Mutating a minibinder against dUTP diphosphatase

The target is dUTP diphosphatase from the Terrabacteria group: MREKIEVYVERCRDDVILPTYANKYDAGMDIRSCVDITIKPNETVIVPTGLKFAIPEGYEIQVRPRSGLSYKTPLRISNAPGTIDAGYRDEVGIIVTNISQTETIEIKKNDRIAQIVLQRVPEIVFREVDDVSKIGFNRGGGFGSTGKE

The starting minibinder is: RKYLSPAERARLLRRFEREHPRYAPLAARFRRAFAEADRLGDPNVLDFGQFAARQLISFLRRGLRGGPRERRGIRMLELYARTFERHIERAAQ

Every structure and binding effect described here is a computed prediction rather than a measurement.

Does mutating binder Phe48 to Met make the design hold the target more tightly? Seemingly not; its predicted grip stays similar. Both side chains rest against target Pro48 from helix 3, and binder His87 picks up a contact with target Asp36. Methionine is probably long and hydrophobic enough to stand in for the ring. The starting design remains the running best.

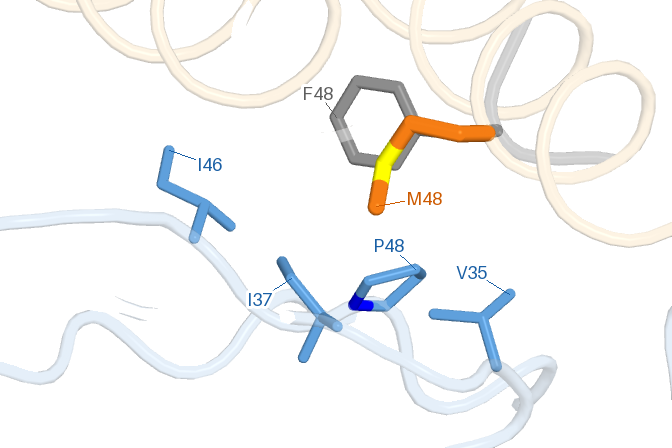
Binder Phe48 to Met, with the old side chain in gray, the new one in orange, and target Val35, Ile37, Ile46 and Pro48 in blue. Each close-up shows one of several predicted models, with close polar atoms joined by dashes; the text counts only contacts that most of the models share.

If binder Phe51 to Leu were adopted, would it be worth keeping? No, predicted binding declines. From helix 3, the phenylalanine covers target Ile46, Pro48, Glu91 and Gly93. The variant cannot be placed reliably on the target, but leucine may be too small to cover a patch that suits a broad, flat ring. Phe51 stays.

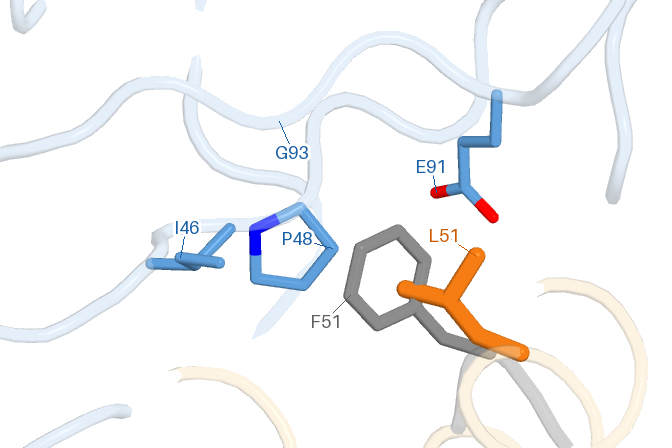
Binder Phe51 to Leu, with target Ile46, Pro48, Glu91 and Gly93.

Where does binder Met76 to Phe stand relative to the running best? About level in predicted binding, so it is not carried forward. Met76, in helix 4, touches target Ile95. Another hydrophobic side chain might serve equally well there, though the variant's binding geometry is too uncertain to show this.

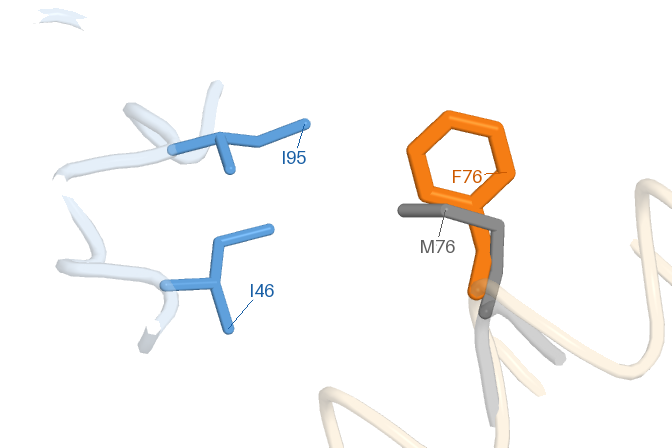
Binder Met76 to Phe, with target Ile46 and Ile95.

Does binder Glu89 to Tyr tighten the hold on the target? Seemingly not; the modelled grip loosens, and Glu89 stays. This helix 4 glutamate forms a salt bridge with target Lys40, which a neutral tyrosine cannot do. Without a dependable model of the new complex, it is unclear whether the lost charge or the added bulk matters.

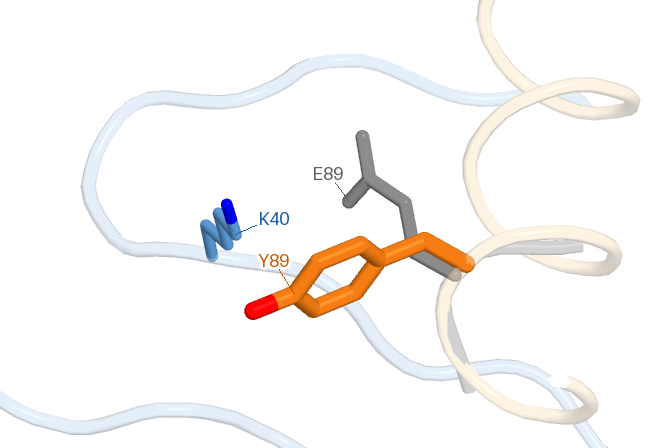
Binder Glu89 to Tyr, with target Lys40.

Would binder Asn44 to Lys be worth adopting? No, binding is predicted to weaken. Asn44, in helix 3, lies against target Asp36. Lysine could in principle pair with that acid, yet no clear bound arrangement emerges. The site may suit a short polar side chain better than a long charged one, and Asn44 is retained.

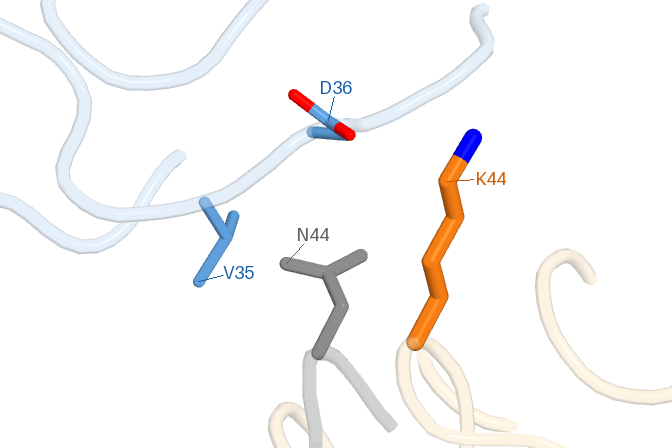
Binder Asn44 to Lys, with target Val35 and Asp36.

How does binder Arg61 to Asp compare with the running best? It falls behind in computed binding and is dropped. Arg61, in helix 3, has no lasting contact with the target, and the variant's placement is uncertain, so contacts do not explain the cost of this charge reversal.

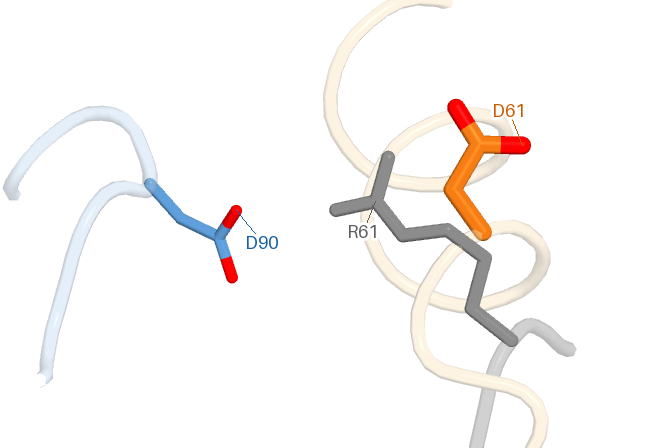
Binder Arg61 to Asp, with target Asp90.

Is the target held more tightly after binder Tyr3 to Ile? Seemingly not; the predicted hold weakens, and Tyr3 stays. This loop residue near the start of the chain does not steadily touch the target. The variant yields no trustworthy complex, which leaves the cause open.

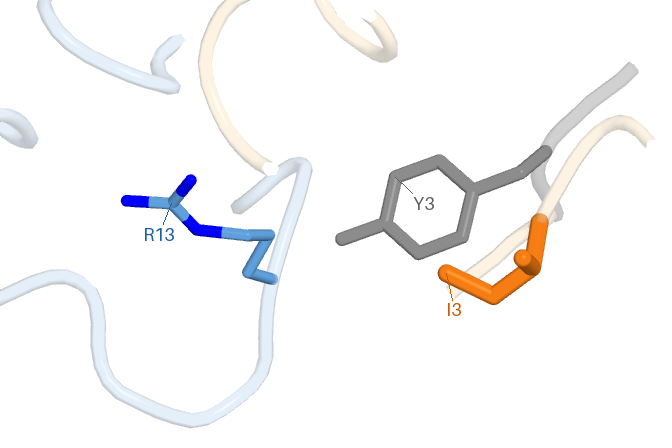
Binder Tyr3 to Ile, with target Arg13.

If binder Asp47 to Thr were adopted, would it be worth keeping? Yes, predicted binding improves. The aspartate in helix 3 lies against target Arg13 and forms a salt bridge with it. Threonine hydrogen-bonds to that arginine and also touches target Val35. Its hydroxyl and methyl groups plausibly suit this partly polar, partly hydrophobic spot better than a carboxylate, which is costly to strip of water. Thr47 joins the running best.

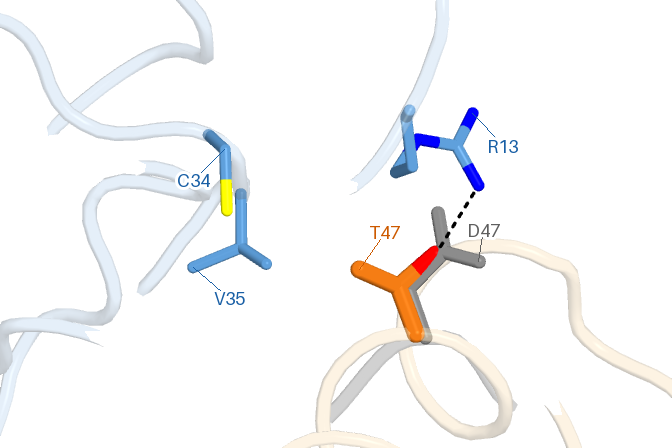
Binder Asp47 to Thr, with target Arg13, Cys34 and Val35.

Where does binder Arg82 to Asp stand against this new running best? Behind it in predicted binding, so Arg82 stays. The arginine reaches from helix 4 to hydrogen-bond with the backbone of target Thr44. Aspartate is much shorter and lacks arginine's donor groups, so it probably cannot replace that bond, although its position is unresolved.

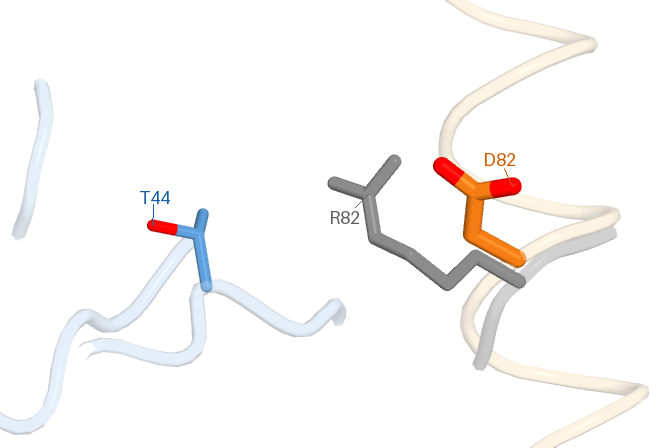
Binder Arg82 to Asp, with target Thr44.

Does binder Ser58 to Asn give a tighter hold? Seemingly not; the computed grip loosens greatly, and Ser58 is kept. This helix 3 serine hydrogen-bonds to target Asp90. Asparagine can also donate hydrogen bonds, but the variant settles into no convincing pose. The small size and exact reach of the hydroxyl may be what counts.

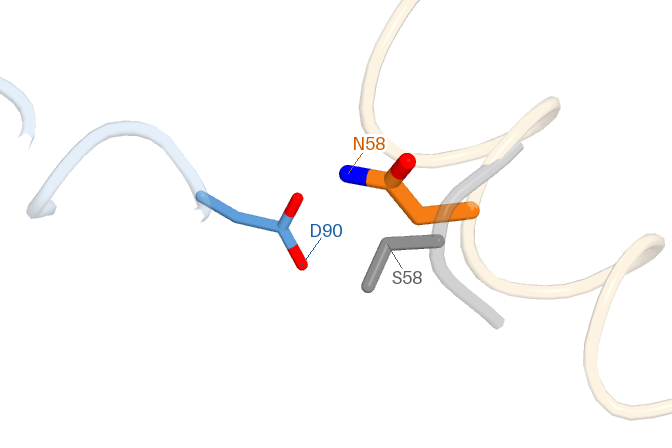
Binder Ser58 to Asn, with target Asp90.

Would binder Phe51 to Arg be worth keeping? No, predicted binding declines, and the bound geometry becomes uncertain. Arginine offers a charge complementary to target Glu91, but gives up the ring that covers target Ile46 and Pro48. Together with the leucine trial, this suggests that the position needs a surface both broad and nonpolar.

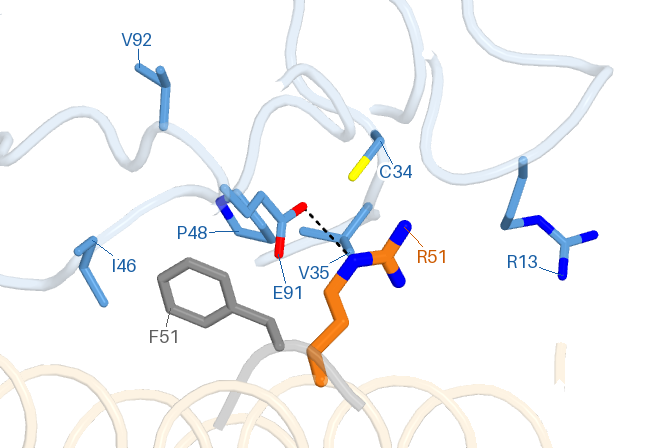
Binder Phe51 to Arg, with target residues including Ile46, Pro48, Glu91 and Val92.

How does binder Phe48 to Val compare with the running best? It trails in predicted binding and is set aside. In the running best, Phe48 touches target Ile46 and Pro48, whereas valine touches only target Val35. Helix 4 suffers too: binder Leu79 loses contact with target Val45 and Ile95, and binder Thr83 loses its packing against target Ile46. Unlike methionine, valine seems too short to preserve the fit.

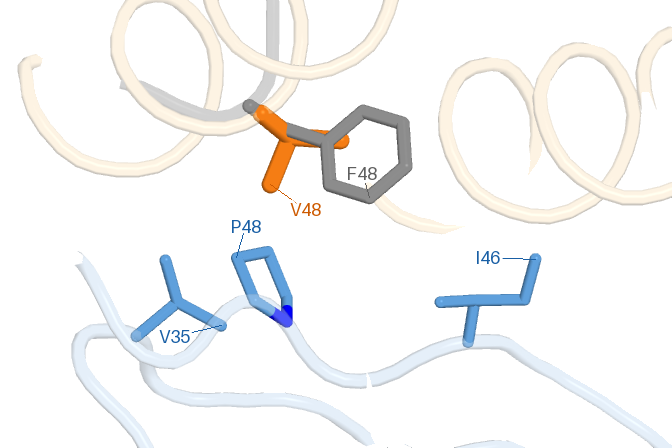
Binder Phe48 to Val, with target Val35, Ile46 and Pro48.

Does binder Thr83 to Phe grip the target more firmly? Seemingly not; the modelled hold is far weaker, so Thr83 stays. From helix 4, threonine nestles against target Val45 and Ile46 and hydrogen-bonds to the backbone of the latter. Phenylalanine has no hydroxyl for that bond and may crowd the site, though there is no reliable pose to confirm it.

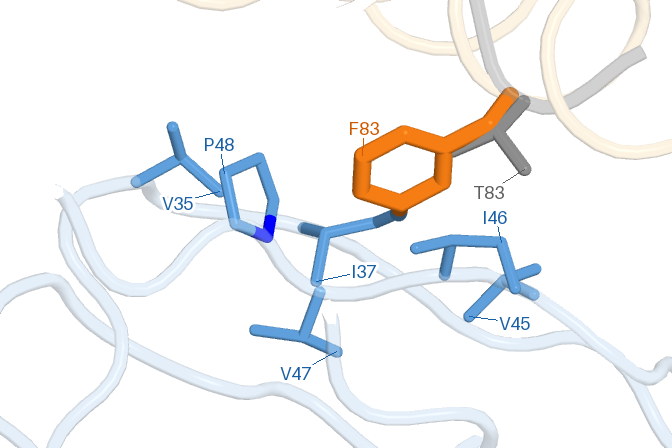
Binder Thr83 to Phe, with target residues including Val35, Ile37, Val45 and Ile46.

If binder Leu12 to Ala were adopted, would it be worth keeping? Yes, computed binding improves, and Ala12 joins Thr47 in the running best. Neither side chain at this helix 1 position makes a steady contact with the target, and the salt bridge between binder Glu89 and target Lys40 disappears. The contacts do not explain the gain, which might come indirectly from how the binder's helices settle together.

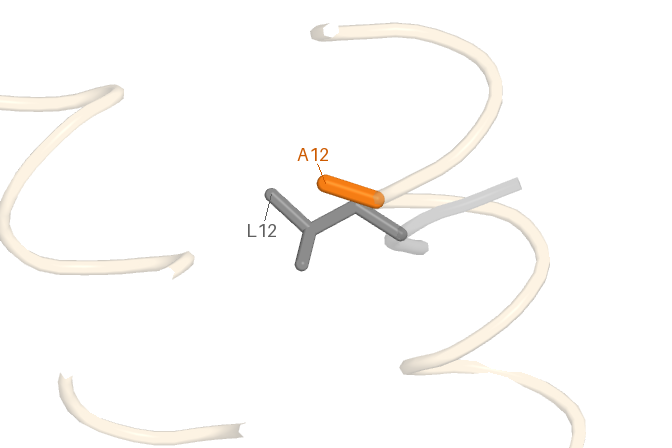
Binder Leu12 to Ala, with no target residue near enough to be drawn.

Where does binder Leu4 to Phe stand relative to the running best? About level in predicted binding, so Leu4 stays. Neither residue engages the target consistently from this loop, so the larger ring presumably has little to add.

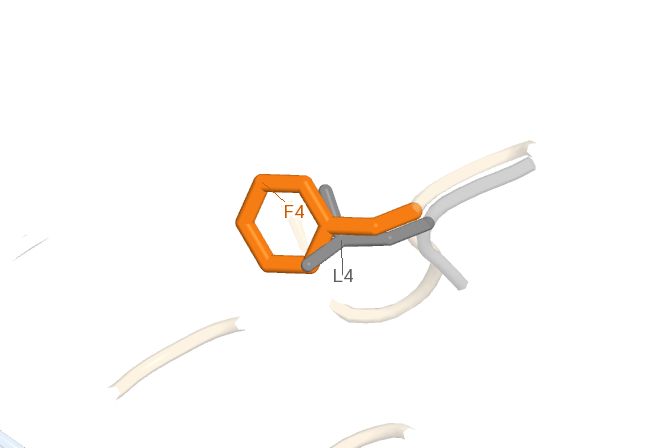
Binder Leu4 to Phe, with no target residue close enough to show.

Does changing binder Thr47 to Asp, with Ala12 now present, tighten the hold? Seemingly not; the predicted grip loosens sharply. Aspartate restores the salt bridge with target Arg13 but gives up target Val35. Binder Arg1 and Glu89 gain salt bridges with target Asp14 and Lys40 respectively, while binder Arg54 loses contact with target Cys12, and binder Arg90 with target Thr38. The extra charge pairs apparently cannot make up for the lost packing, and Thr47 stays.

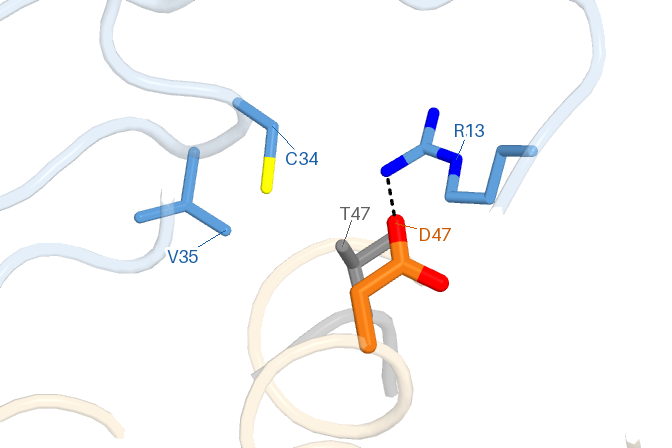
Binder Thr47 to Asp, with target Arg13, Cys34 and Val35.

Would binder His87 to Val be worth adopting? Yes, predicted binding improves greatly, and Val87 enters the running best. The helix 4 histidine touches target Val35 and Ile37 and hydrogen-bonds to the backbone of target Asp36, while valine keeps only the Ile37 contact. Binder Arg90 now lies against target Asp36 and forms a salt bridge with it, giving up its packing on target Thr38. Binder Glu89 pairs with target Lys40 again, and binder Phe48 loses target Ile46. A compact hydrophobic side chain may suit target Ile37 while leaving room for the nearby arginine to reach the acid.

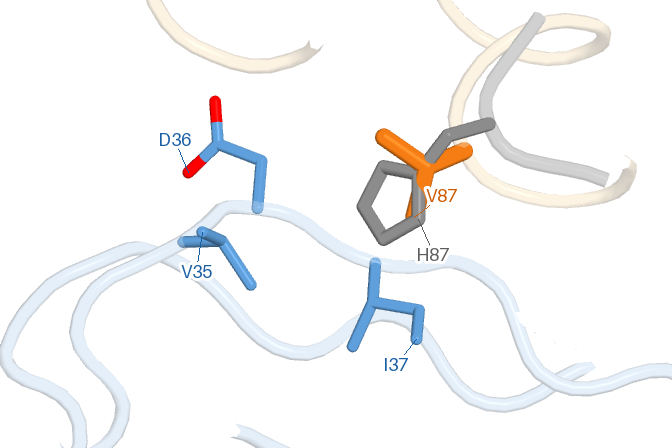
Binder His87 to Val, with target Val35, Asp36 and Ile37.

How does binder Phe48 to Asn compare with the running best? It falls far behind in predicted binding, so Phe48 stays. The ring rests on target Pro48, whereas the variant has no dependable pose. With methionine tolerated and valine weaker, the likely reading is that asparagine is both too short and too polar.

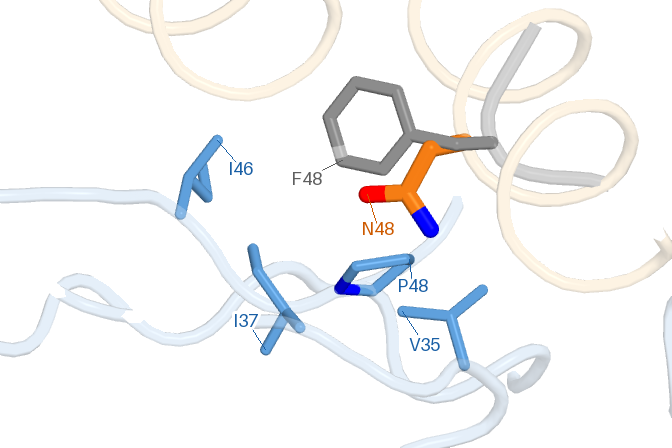
Binder Phe48 to Asn, laid onto the earlier design's pose, with target Val35, Ile37, Ile46 and Pro48.

The overall best design carries Leu12 to Ala, Asp47 to Thr and His87 to Val. It is predicted to bind far better than the start, and its interface is modelled with confidence. Its sequence is: RKYLSPAERARALRRFEREHPRYAPLAARFRRAFAEADRLGDPNVLTFGQFAARQLISFLRRGLRGGPRERRGIRMLELYARTFERVIERAAQ

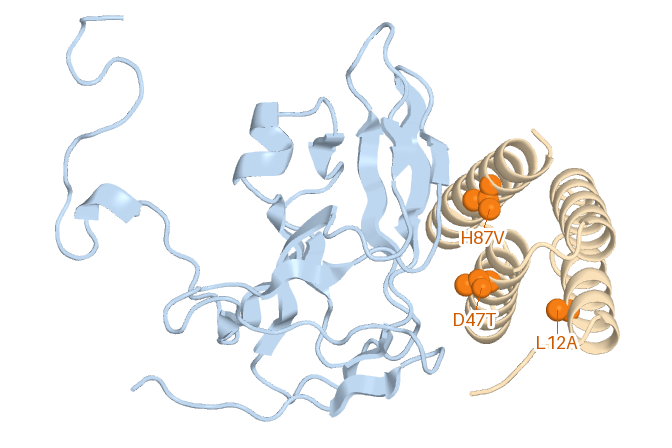
The whole final complex, with the target in pale blue, the binder in pale orange and the side chains that differ from the start as orange spheres.

The predictions favor a binder whose helices 3 and 4 cover the hydrophobic surface around target Val45, Ile46, Pro48 and Ile95. On the binder, they favor an aromatic ring at position 51 and a large nonpolar side chain, Phe or Met, at 48. Binder Met76, Leu79 and Tyr80 extend this cover, although the last two are not varied here.

Compact side chains are favored at other binder positions: threonine at 47 for target Arg13 and Val35, serine at 58 for target Asp90, threonine at 83 for the backbone of target Ile46, and valine at 87 for target Ile37. The predictions also favor keeping binder Asn44, Arg82 and Glu89 and, for reasons the contacts leave open, having Tyr3, Ala12 and Arg61. They disfavor shrinking or polarizing the binder's side chains at 48 and 51, enlarging those at 44, 58 and 83, and trading the packing at 47 for a salt bridge.